# Side-chain edits in a nanobody against a Massilia DUF6985 protein

Target, a DUF6985 domain-containing protein from Massilia (possibly one domain of it): MNVPNMFGLFKSRPCHHPDLGTLTRSRGMWRGALRLASHPVPVAVSGTRQGPDAAALAAACAAPGLLPGWMPIVARALFDHYAPGLDAYRRGEFDTADDPFPLISKPAEVWKHVKLVFLAASPVDGQMMTELGYETAWDIEHTLCARFVGNDFIELNGSVLPP

Starting nanobody, numbered sequentially along the chain: QVQLVESGGGLVQAGGSLRLSCAASGYTSGIQYYGWFRQAPGKEREGVAAMDILEDETLYADSVKGRFTISRDKGKNTVYLQMDSLKPEDTATYYCAAQGPDDYSDPNIHWGQGTQVTVSS

The two are predicted to dock like this:
């Protein structure tokens, strides 16, 4: 058997999802896009080379409907992550000449200073985890990740690599 | 840019063994696939063995299964091809190859210069 491009044998054919668009597999995840908060957000869901996991798809597709209830919870977590930096700023520990430190006084104000950059759904310890990745103005070196199992908030992880 | 340099080729009698090495340097963090291909004079280049280093999977051409083994030393950024029970039909120039993930903007396969393997009867 002649296999001129043997690497092609590792690859999965794209598939189409009505809500996520064309799904392609790369780096162990099926990747598409989902409209969240009136803009497209990259989505990564678990699966095998044969296709995405049905449970991961269901979790990703449920996120737009759950997000309004999640936002106050995530805002609190983001604000709690922000607050130690404000203390350091007030003590003069930052060089802010090129990167002004945002002054946020309550959780609801965080949204002006963050960007949702990915949604991911994959199993962790047998439970389907939904992850929302945020870039923030107060921690430009890290992407923060809000994690949910179903409708339950688990944690805000302070440093993740986008999937 | 990734650079690939093969070594370990040579002349060996049928039934013998060789181990080829492929030293990878440069931009290796963006590579997902490594493989060995070969080309005999007058023939098209063919895949011999390949690995997906992200998902830890390997593939072999039917003609080499059970005789050849691809492996990798992560610390040295080196990919190997152990070739046992060599046959005269294995005579070819062997090339190391590398490719990044499917969603990279660079779809190209990166090739080494090749190393000659000659199996005498």
């Amino acid at each position: 058997m002649n296999v001129p491009n043997m690497f092609g044998l590792f690859k999965s054919r794209p598939c189409h999802h009505p809500d996520l668009g064309t799904l392609t597999r790369s780096r162990g995840m099926w990747r598409g896009a989902l409209r969240l908060a009136s803009h497209p957000v990259p989505v990564a869901v678990s699966g095998t080379r044969q296709g995405p996991d049905a449970a991961a798809l269901a979790a990703a597709c449920a996120a737009p409907g759950l997000l309004p209830g999640w936002m106050p919870i995530v805002a609190r977590a983001l604000f709690d992550h922000y607050a130690p930096g404000l203390d350091a700023y007030r003590r003069g520990e930052f060089d802010t000449a090129d990167d002004p430190f945002p002054l946020i006084s309550k959780p609801a104000e965080v949204w002006k200073h963050v960007k949702l950059v990915f949604l991911a759904a994959s199993p962790v310890d047998g439970q389907m985890m939904t992850e929302l990745g945020y870039e923030t103005a107060w921690d430009i070196e890290h992407t923060l990740c809000a994690r949910f199992v179903g409708n339950d908030f688990i944690e805000l992880n302070g440093s993740v690599l986008p999937p | 840019q990734v650079q690939l340099v093969e070594s370990g080729g040579g002349l060996v009698q049928a039934g013998g063994s060789l181990r080829l090495s492929c030293a990878a340097s440069g931009y290796t963090s963006g590579i997902q696939y490594y493989g060995w291909f070969r080309q005999a004079p007058g023939k098209e280049r063919e895949g011999v063995a390949a690995m997906d280093i992200l998902e830890d999977e390997t593939l072999y051409a039917d003609s080499v299964k059970g005789r050849f083994t691809i492996s990798r030393d992560k610390g040295k950024n080196t990919v190997y091809l152990q070739m046992d029970s060599l046959k005269p039909e294995d005579t070819a120039t062997y090339y190391c190859a590398a490719q990044g993930p499917d969603d990279y903007s660079d779809p190209n396969i990166h090739w080494g210069q090749g190393t000659q393997v000659t199996v005498s009867s």

All structures and outcomes here are computed predictions, and none has been checked by experiment.

Trial 1. P101D, in CDR3, leaves predicted affinity essentially unchanged. Binder Pro101 packs against target Arg27, whereas aspartate finds no lasting partner despite its complementary charge. The neighbouring binder Asp102 also stops packing against target Lys11. Neither contact appears essential, and the starting design remains the incumbent, the best design so far.

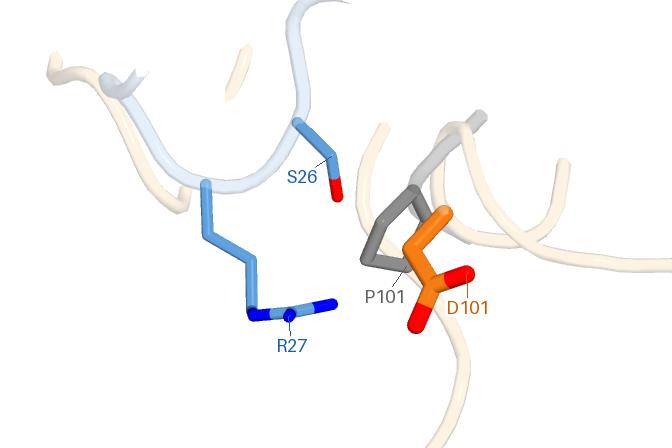
P101D with target Ser26 and Arg27; close-ups show the old side chain in gray, the new one in orange and target residues in blue. Throughout, dashed lines are the polar contacts of just the one model drawn; the discussion ignores those that don't recur across predictions.

Trial 2. G35N/L54A is predicted to be severely damaging. In the incumbent, Gly35 of CDR1 grazes target Phe7, and Leu54 of CDR2 packs against target Arg27. The variant cannot be placed on the target with confidence, so its contacts are unknown. Asparagine may crowd Phe7, or alanine may offer Arg27 too little surface, but the effects cannot be separated. Both edits are dropped.

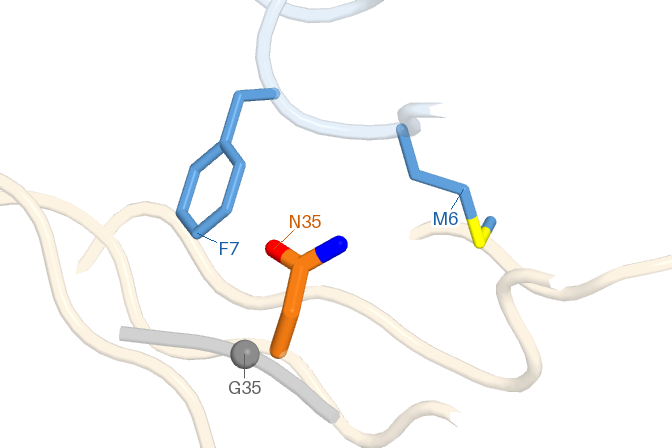
G35N with target Met6 and Phe7.

Trial 3. With E55D, in CDR2, predicted affinity decreases. Binder Glu55 forms salt bridges with target Arg25 and Arg49, while the aspartate variant yields no reliable model of the complex. Since the edit keeps the charge and removes one methylene group, reach probably matters here. Glu55 stays.

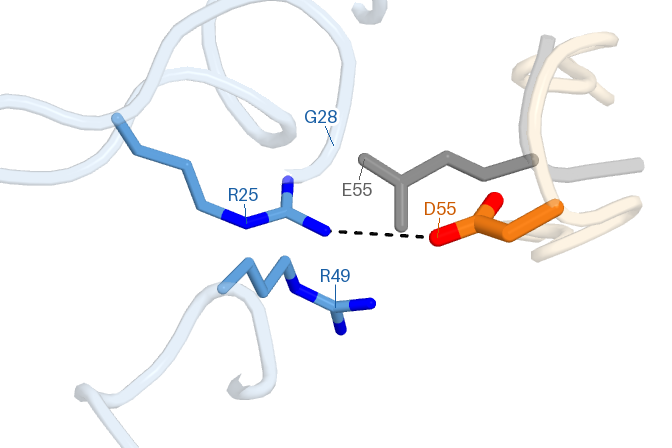
E55D with target Arg25, Gly28 and Arg49.

Trial 4. The L54F/P101G variant is predicted to bind better. Phe54 packs against target Arg27 as leucine did, while Gly101 only brushes Ser26 and Arg27. Binder Gln32 now packs against Arg27 and hydrogen-bonds to its backbone, and binder Glu55 gains packing against Arg49. In exchange, the binder loses the packing of Phe37 on target Met6 and the hydrogen bonds from Gly47 to target Val3 and from Gln99 to target Lys11. An aromatic face suits arginine's flat, charged guanidinium group, and glycine may let CDR3 settle differently, though neither edit can be credited alone. The variant becomes the incumbent.

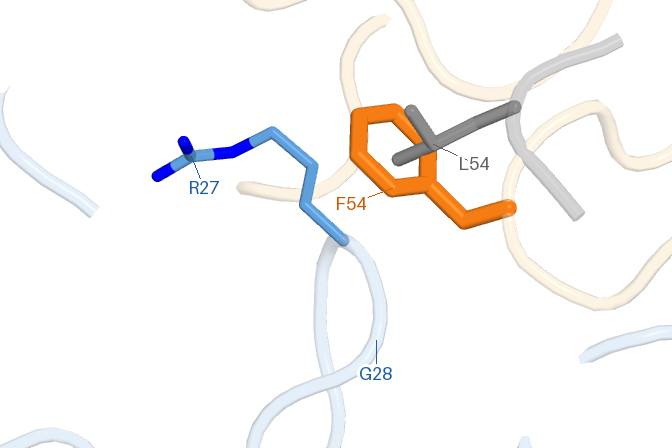
L54F with target Arg27 and Gly28.

Trial 5. Predicted affinity increases with G30Y, in CDR1. Glycine makes only glancing contact with target Arg27, whereas tyrosine packs against it. This arginine now has two aromatic partners on the binder, Tyr30 and Phe54, and the gain plausibly comes from added buried surface and cation–π attraction. Tyr30 is carried forward.

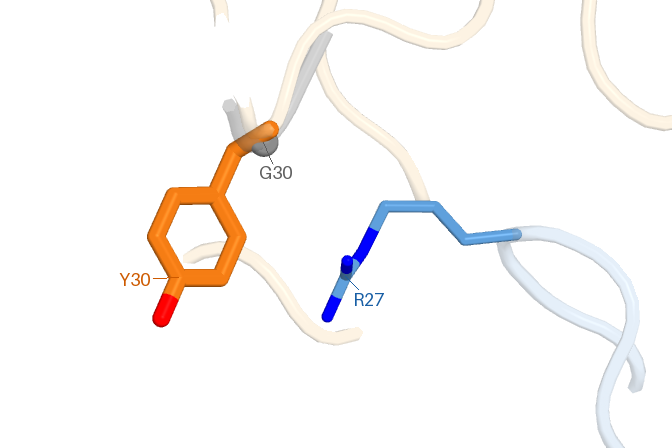
G30Y with target Arg27.

Trial 6. F54Q/L59Y, both in CDR2, causes a large decrease in predicted affinity. Tyr59 retains leucine's packing against target Leu9 and Phe10 and adds a hydrogen bond to the Leu9 backbone, and binder Glu55 gains a salt bridge with Arg49. Gln54, however, has no stable contact with the target. Binder Gln32 lets go of Arg27, and binder Asp102 loses its backbone hydrogen bond to Ser26. The new polar contacts may be poor compensation for a weaker hold on Arg27, although Tyr59 could share the blame. The incumbent stands.

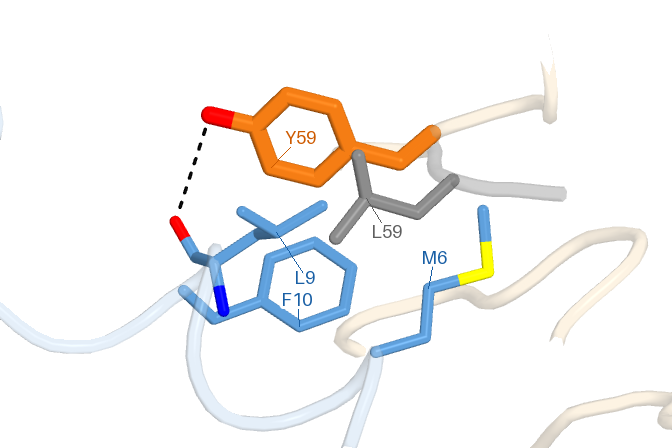
L59Y with target Met6, Leu9 and Phe10.

Trial 7. Q32E, in CDR1, is predicted to be tolerated, with no clear gain. Like glutamine, glutamate packs against target Arg27 and hydrogen-bonds to its backbone. No salt bridge appears, which suggests that shape and hydrogen bonding count for more than charge at this position. Gln32 is retained.

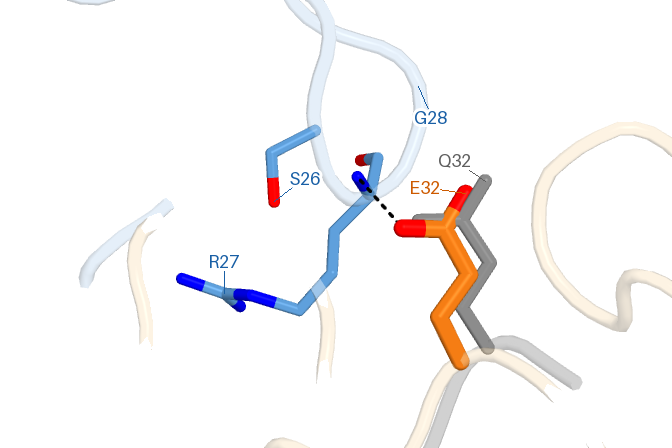
Q32E with target Ser26, Arg27 and Gly28.

Trial 8. The F54L/G100F/G101D variant is predicted to bind worse. Leu54 still packs against target Arg27, but in CDR3, Phe100 is as idle as the glycine it replaces, and Asp101 gives up Gly101's light contact with Ser26 and Arg27. Binder Gln32 again loses both contacts with Arg27, and binder Glu55 stops packing against Arg49. New hydrogen bonds, from Glu55 to the target Gly28 backbone and from binder Gln99 to Lys11, apparently fail to compensate. Both residues introduced in trial 4 are removed here, so their roles remain entangled. None of the edits is kept.

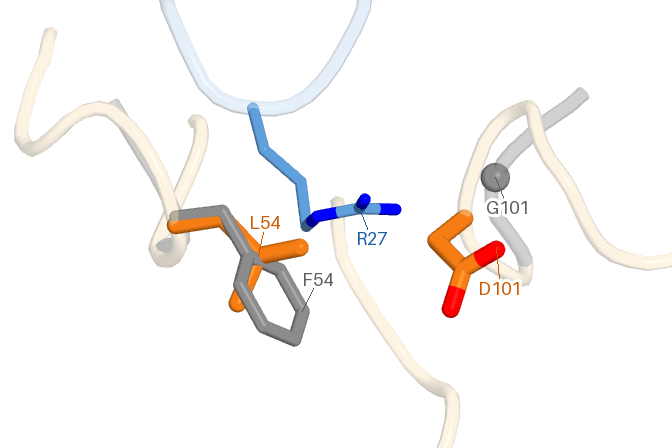
F54L and G101D with target Arg27, the old binder overlaid on the new pose.

Trial 9. A97Y, at the base of CDR3, is predicted to be damaging. Binder Ala97 packs against Phe7 in the target's helix, and tyrosine keeps that contact while also reaching target Val3. Yet binder Gln99 and Ile109 both lose their packing on Phe7, and binder Asp52 loses its salt bridge with Arg49. The larger ring probably disturbs a pocket that already fits Phe7. Alanine stays.

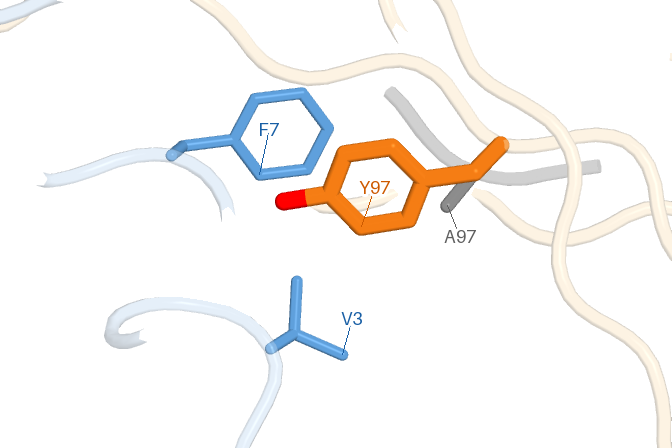
A97Y with target Val3 and Phe7.

Trial 10. Predicted affinity holds steady with Q32E/S105P. Glu32 again reproduces glutamine's packing and backbone hydrogen bond with target Arg27. Binder position 105, in CDR3, has no persistent target contact as either serine or proline, and proline's rigidity brings no evident benefit. The incumbent is unchanged.

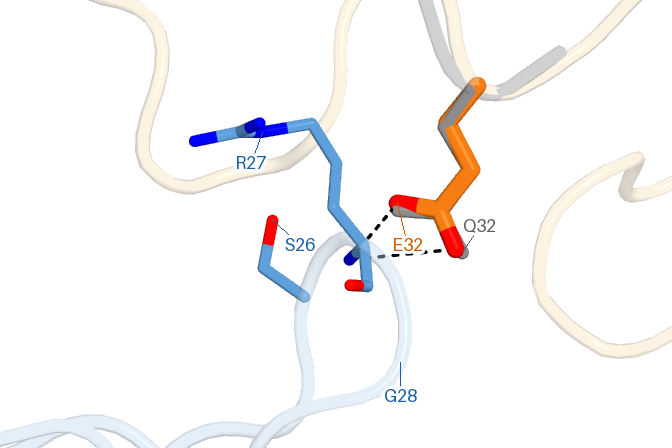
Q32E with target Ser26, Arg27 and Gly28.

Trial 11. S29I/E57L/T58Y is predicted to be advantageous. Binder position 29, in CDR1, only skims target Arg27 before and after, as position 58 does target Phe10. The clearer change is in CDR2, where Glu57 packs against Phe10 and forms a salt bridge with Arg49, while Leu57 packs against both. Binder Asp52 also loses its salt bridge with Arg49. A nonpolar side chain may suit the surface formed by the phenyl ring and the arginine's aliphatic stem, but this trial does not isolate Leu57. All three edits enter the incumbent.

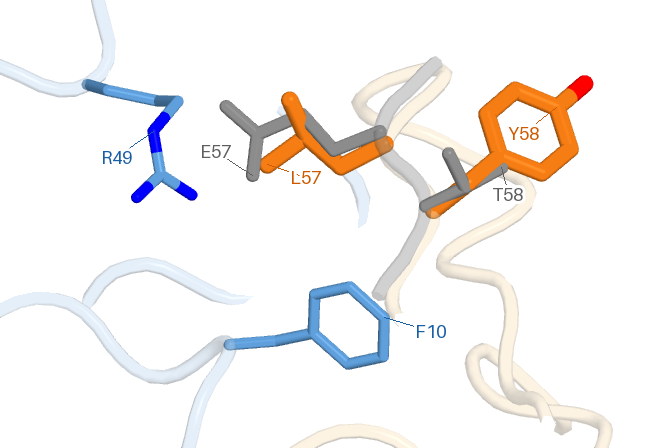
E57L and T58Y with target Phe10 and Arg49.

Trial 12. Y30W lowers predicted affinity. Binder Tyr30 packs against target Arg27, but tryptophan makes only marginal contact. In CDR3, Asp102 loses its packing against target Lys11, and Asp103 its backbone hydrogen bond to target Ser26. Being aromatic is evidently insufficient, perhaps because the bulkier indole cannot sit where tyrosine does. Tyr30 remains.

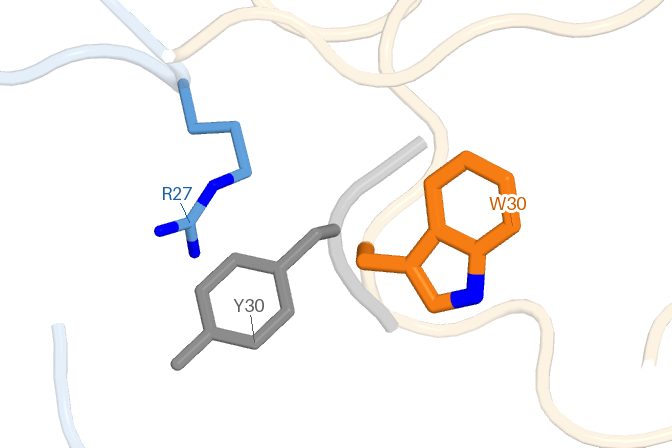
Y30W with target Arg27.

Trial 13. The Y58T/S105P variant is predicted to bind about as well as the incumbent. The restored Thr58 grazes target Phe10 just as tyrosine does, and Pro105, like serine, has no regular target partner. This suggests that the gain in trial 11 owes more to Leu57 or Ile29 than to Tyr58. Neither edit is adopted.

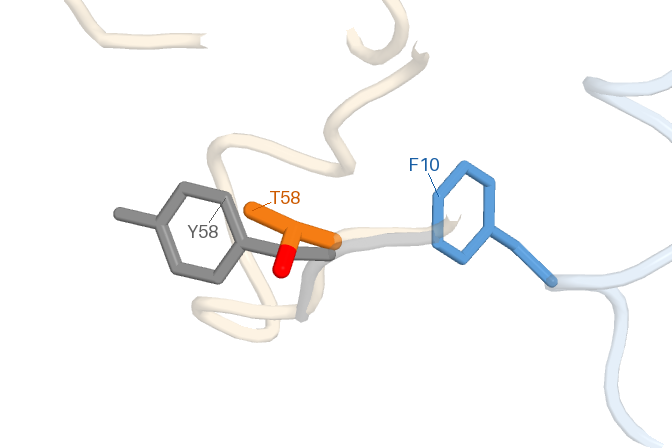
Y58T with target Phe10.

Trial 14. With F54L/L57F, predicted affinity decreases sharply. Phe57 packs against target Phe10 and Arg49 as leucine did, and binder Asp52 and Glu55 gain salt bridges with Arg49. Leu54, however, has no dependable contact, and binder Tyr30 and Gln32 both disengage from Arg27. Gln32 loses its hold in each of trials 6, 8 and 14, all of which replace Phe54, so that ring may organize the contacts around Arg27. Each also carries other edits, and harm from Phe57 cannot be excluded. The incumbent is kept.

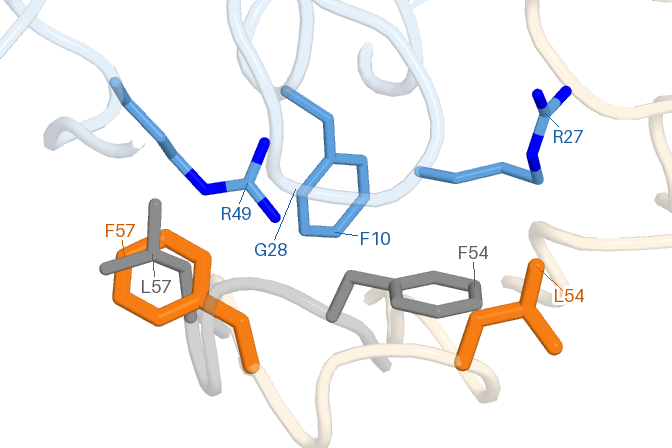
L57F and F54L with target Phe10, Arg27, Gly28 and Arg49.

Trial 15. Q32E/S105P, now made on the incumbent from trial 11, has no appreciable effect on predicted affinity. Glu32 preserves the packing and backbone hydrogen bond with target Arg27, and binder position 105 still makes no sustained contact. The edits are not carried forward.

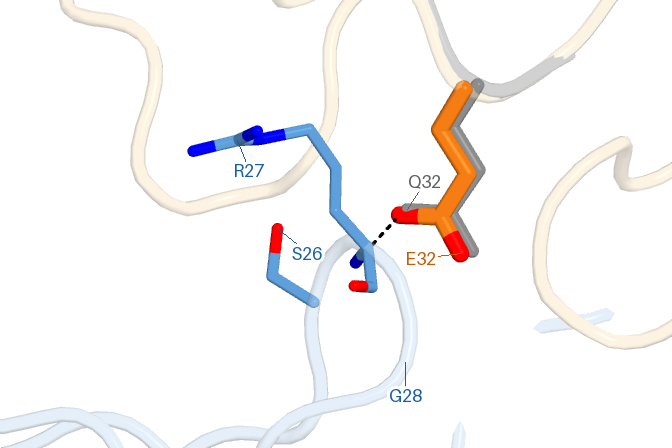
Q32E with target Ser26, Arg27 and Gly28.

The best design is that of trial 11, which carries S29I/G30Y/L54F/E57L/T58Y/P101G. It is predicted to bind far better than the starting nanobody, and its interface is modelled with moderate confidence.

Final nanobody: QVQLVESGGGLVQAGGSLRLSCAASGYTIYIQYYGWFRQAPGKEREGVAAMDIFEDLYLYADSVKGRFTISRDKGKNTVYLQMDSLKPEDTATYYCAAQGGDDYSDPNIHWGQGTQVTVSS

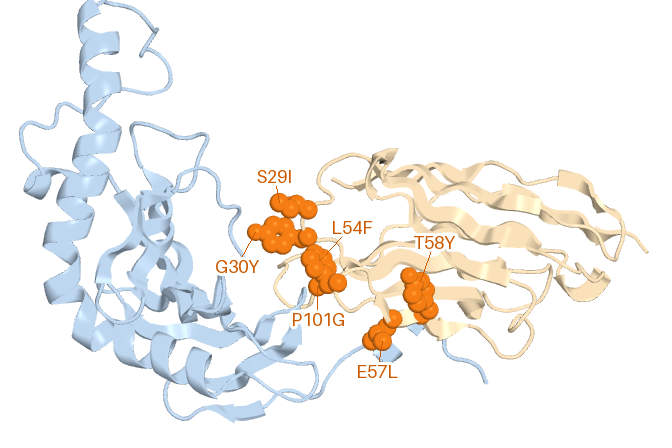
The final complex, with the target in pale blue, the binder in pale orange and side chains that differ from the start as orange spheres.

The predictions favor a binder that encloses target Arg27, with tyrosine at position 30, phenylalanine at 54, and glutamine or glutamate at 32 to hydrogen-bond to the target backbone. On the target's hydrophobic helix, they favor snug packing. Binder Tyr33, Phe37, Ala50, Ala97, Gln99 and Ile109 surround Phe7, while Tyr33, Ala50, Asp52, Leu57 and Leu59 meet Phe10. Acidic binder residues serve the surrounding positive charges: Glu55 pairs with Arg25, Asp102 with Lys11, and Asp103 with Arg27 and Arg31. Salt bridges to Arg49 appear dispensable, and binder positions 58 and 105 seem permissive. The predictions argue against extra bulk at 97, tryptophan at 30, a shorter acid at 55 and, on the evidence of combined edits, giving up the ring at 54.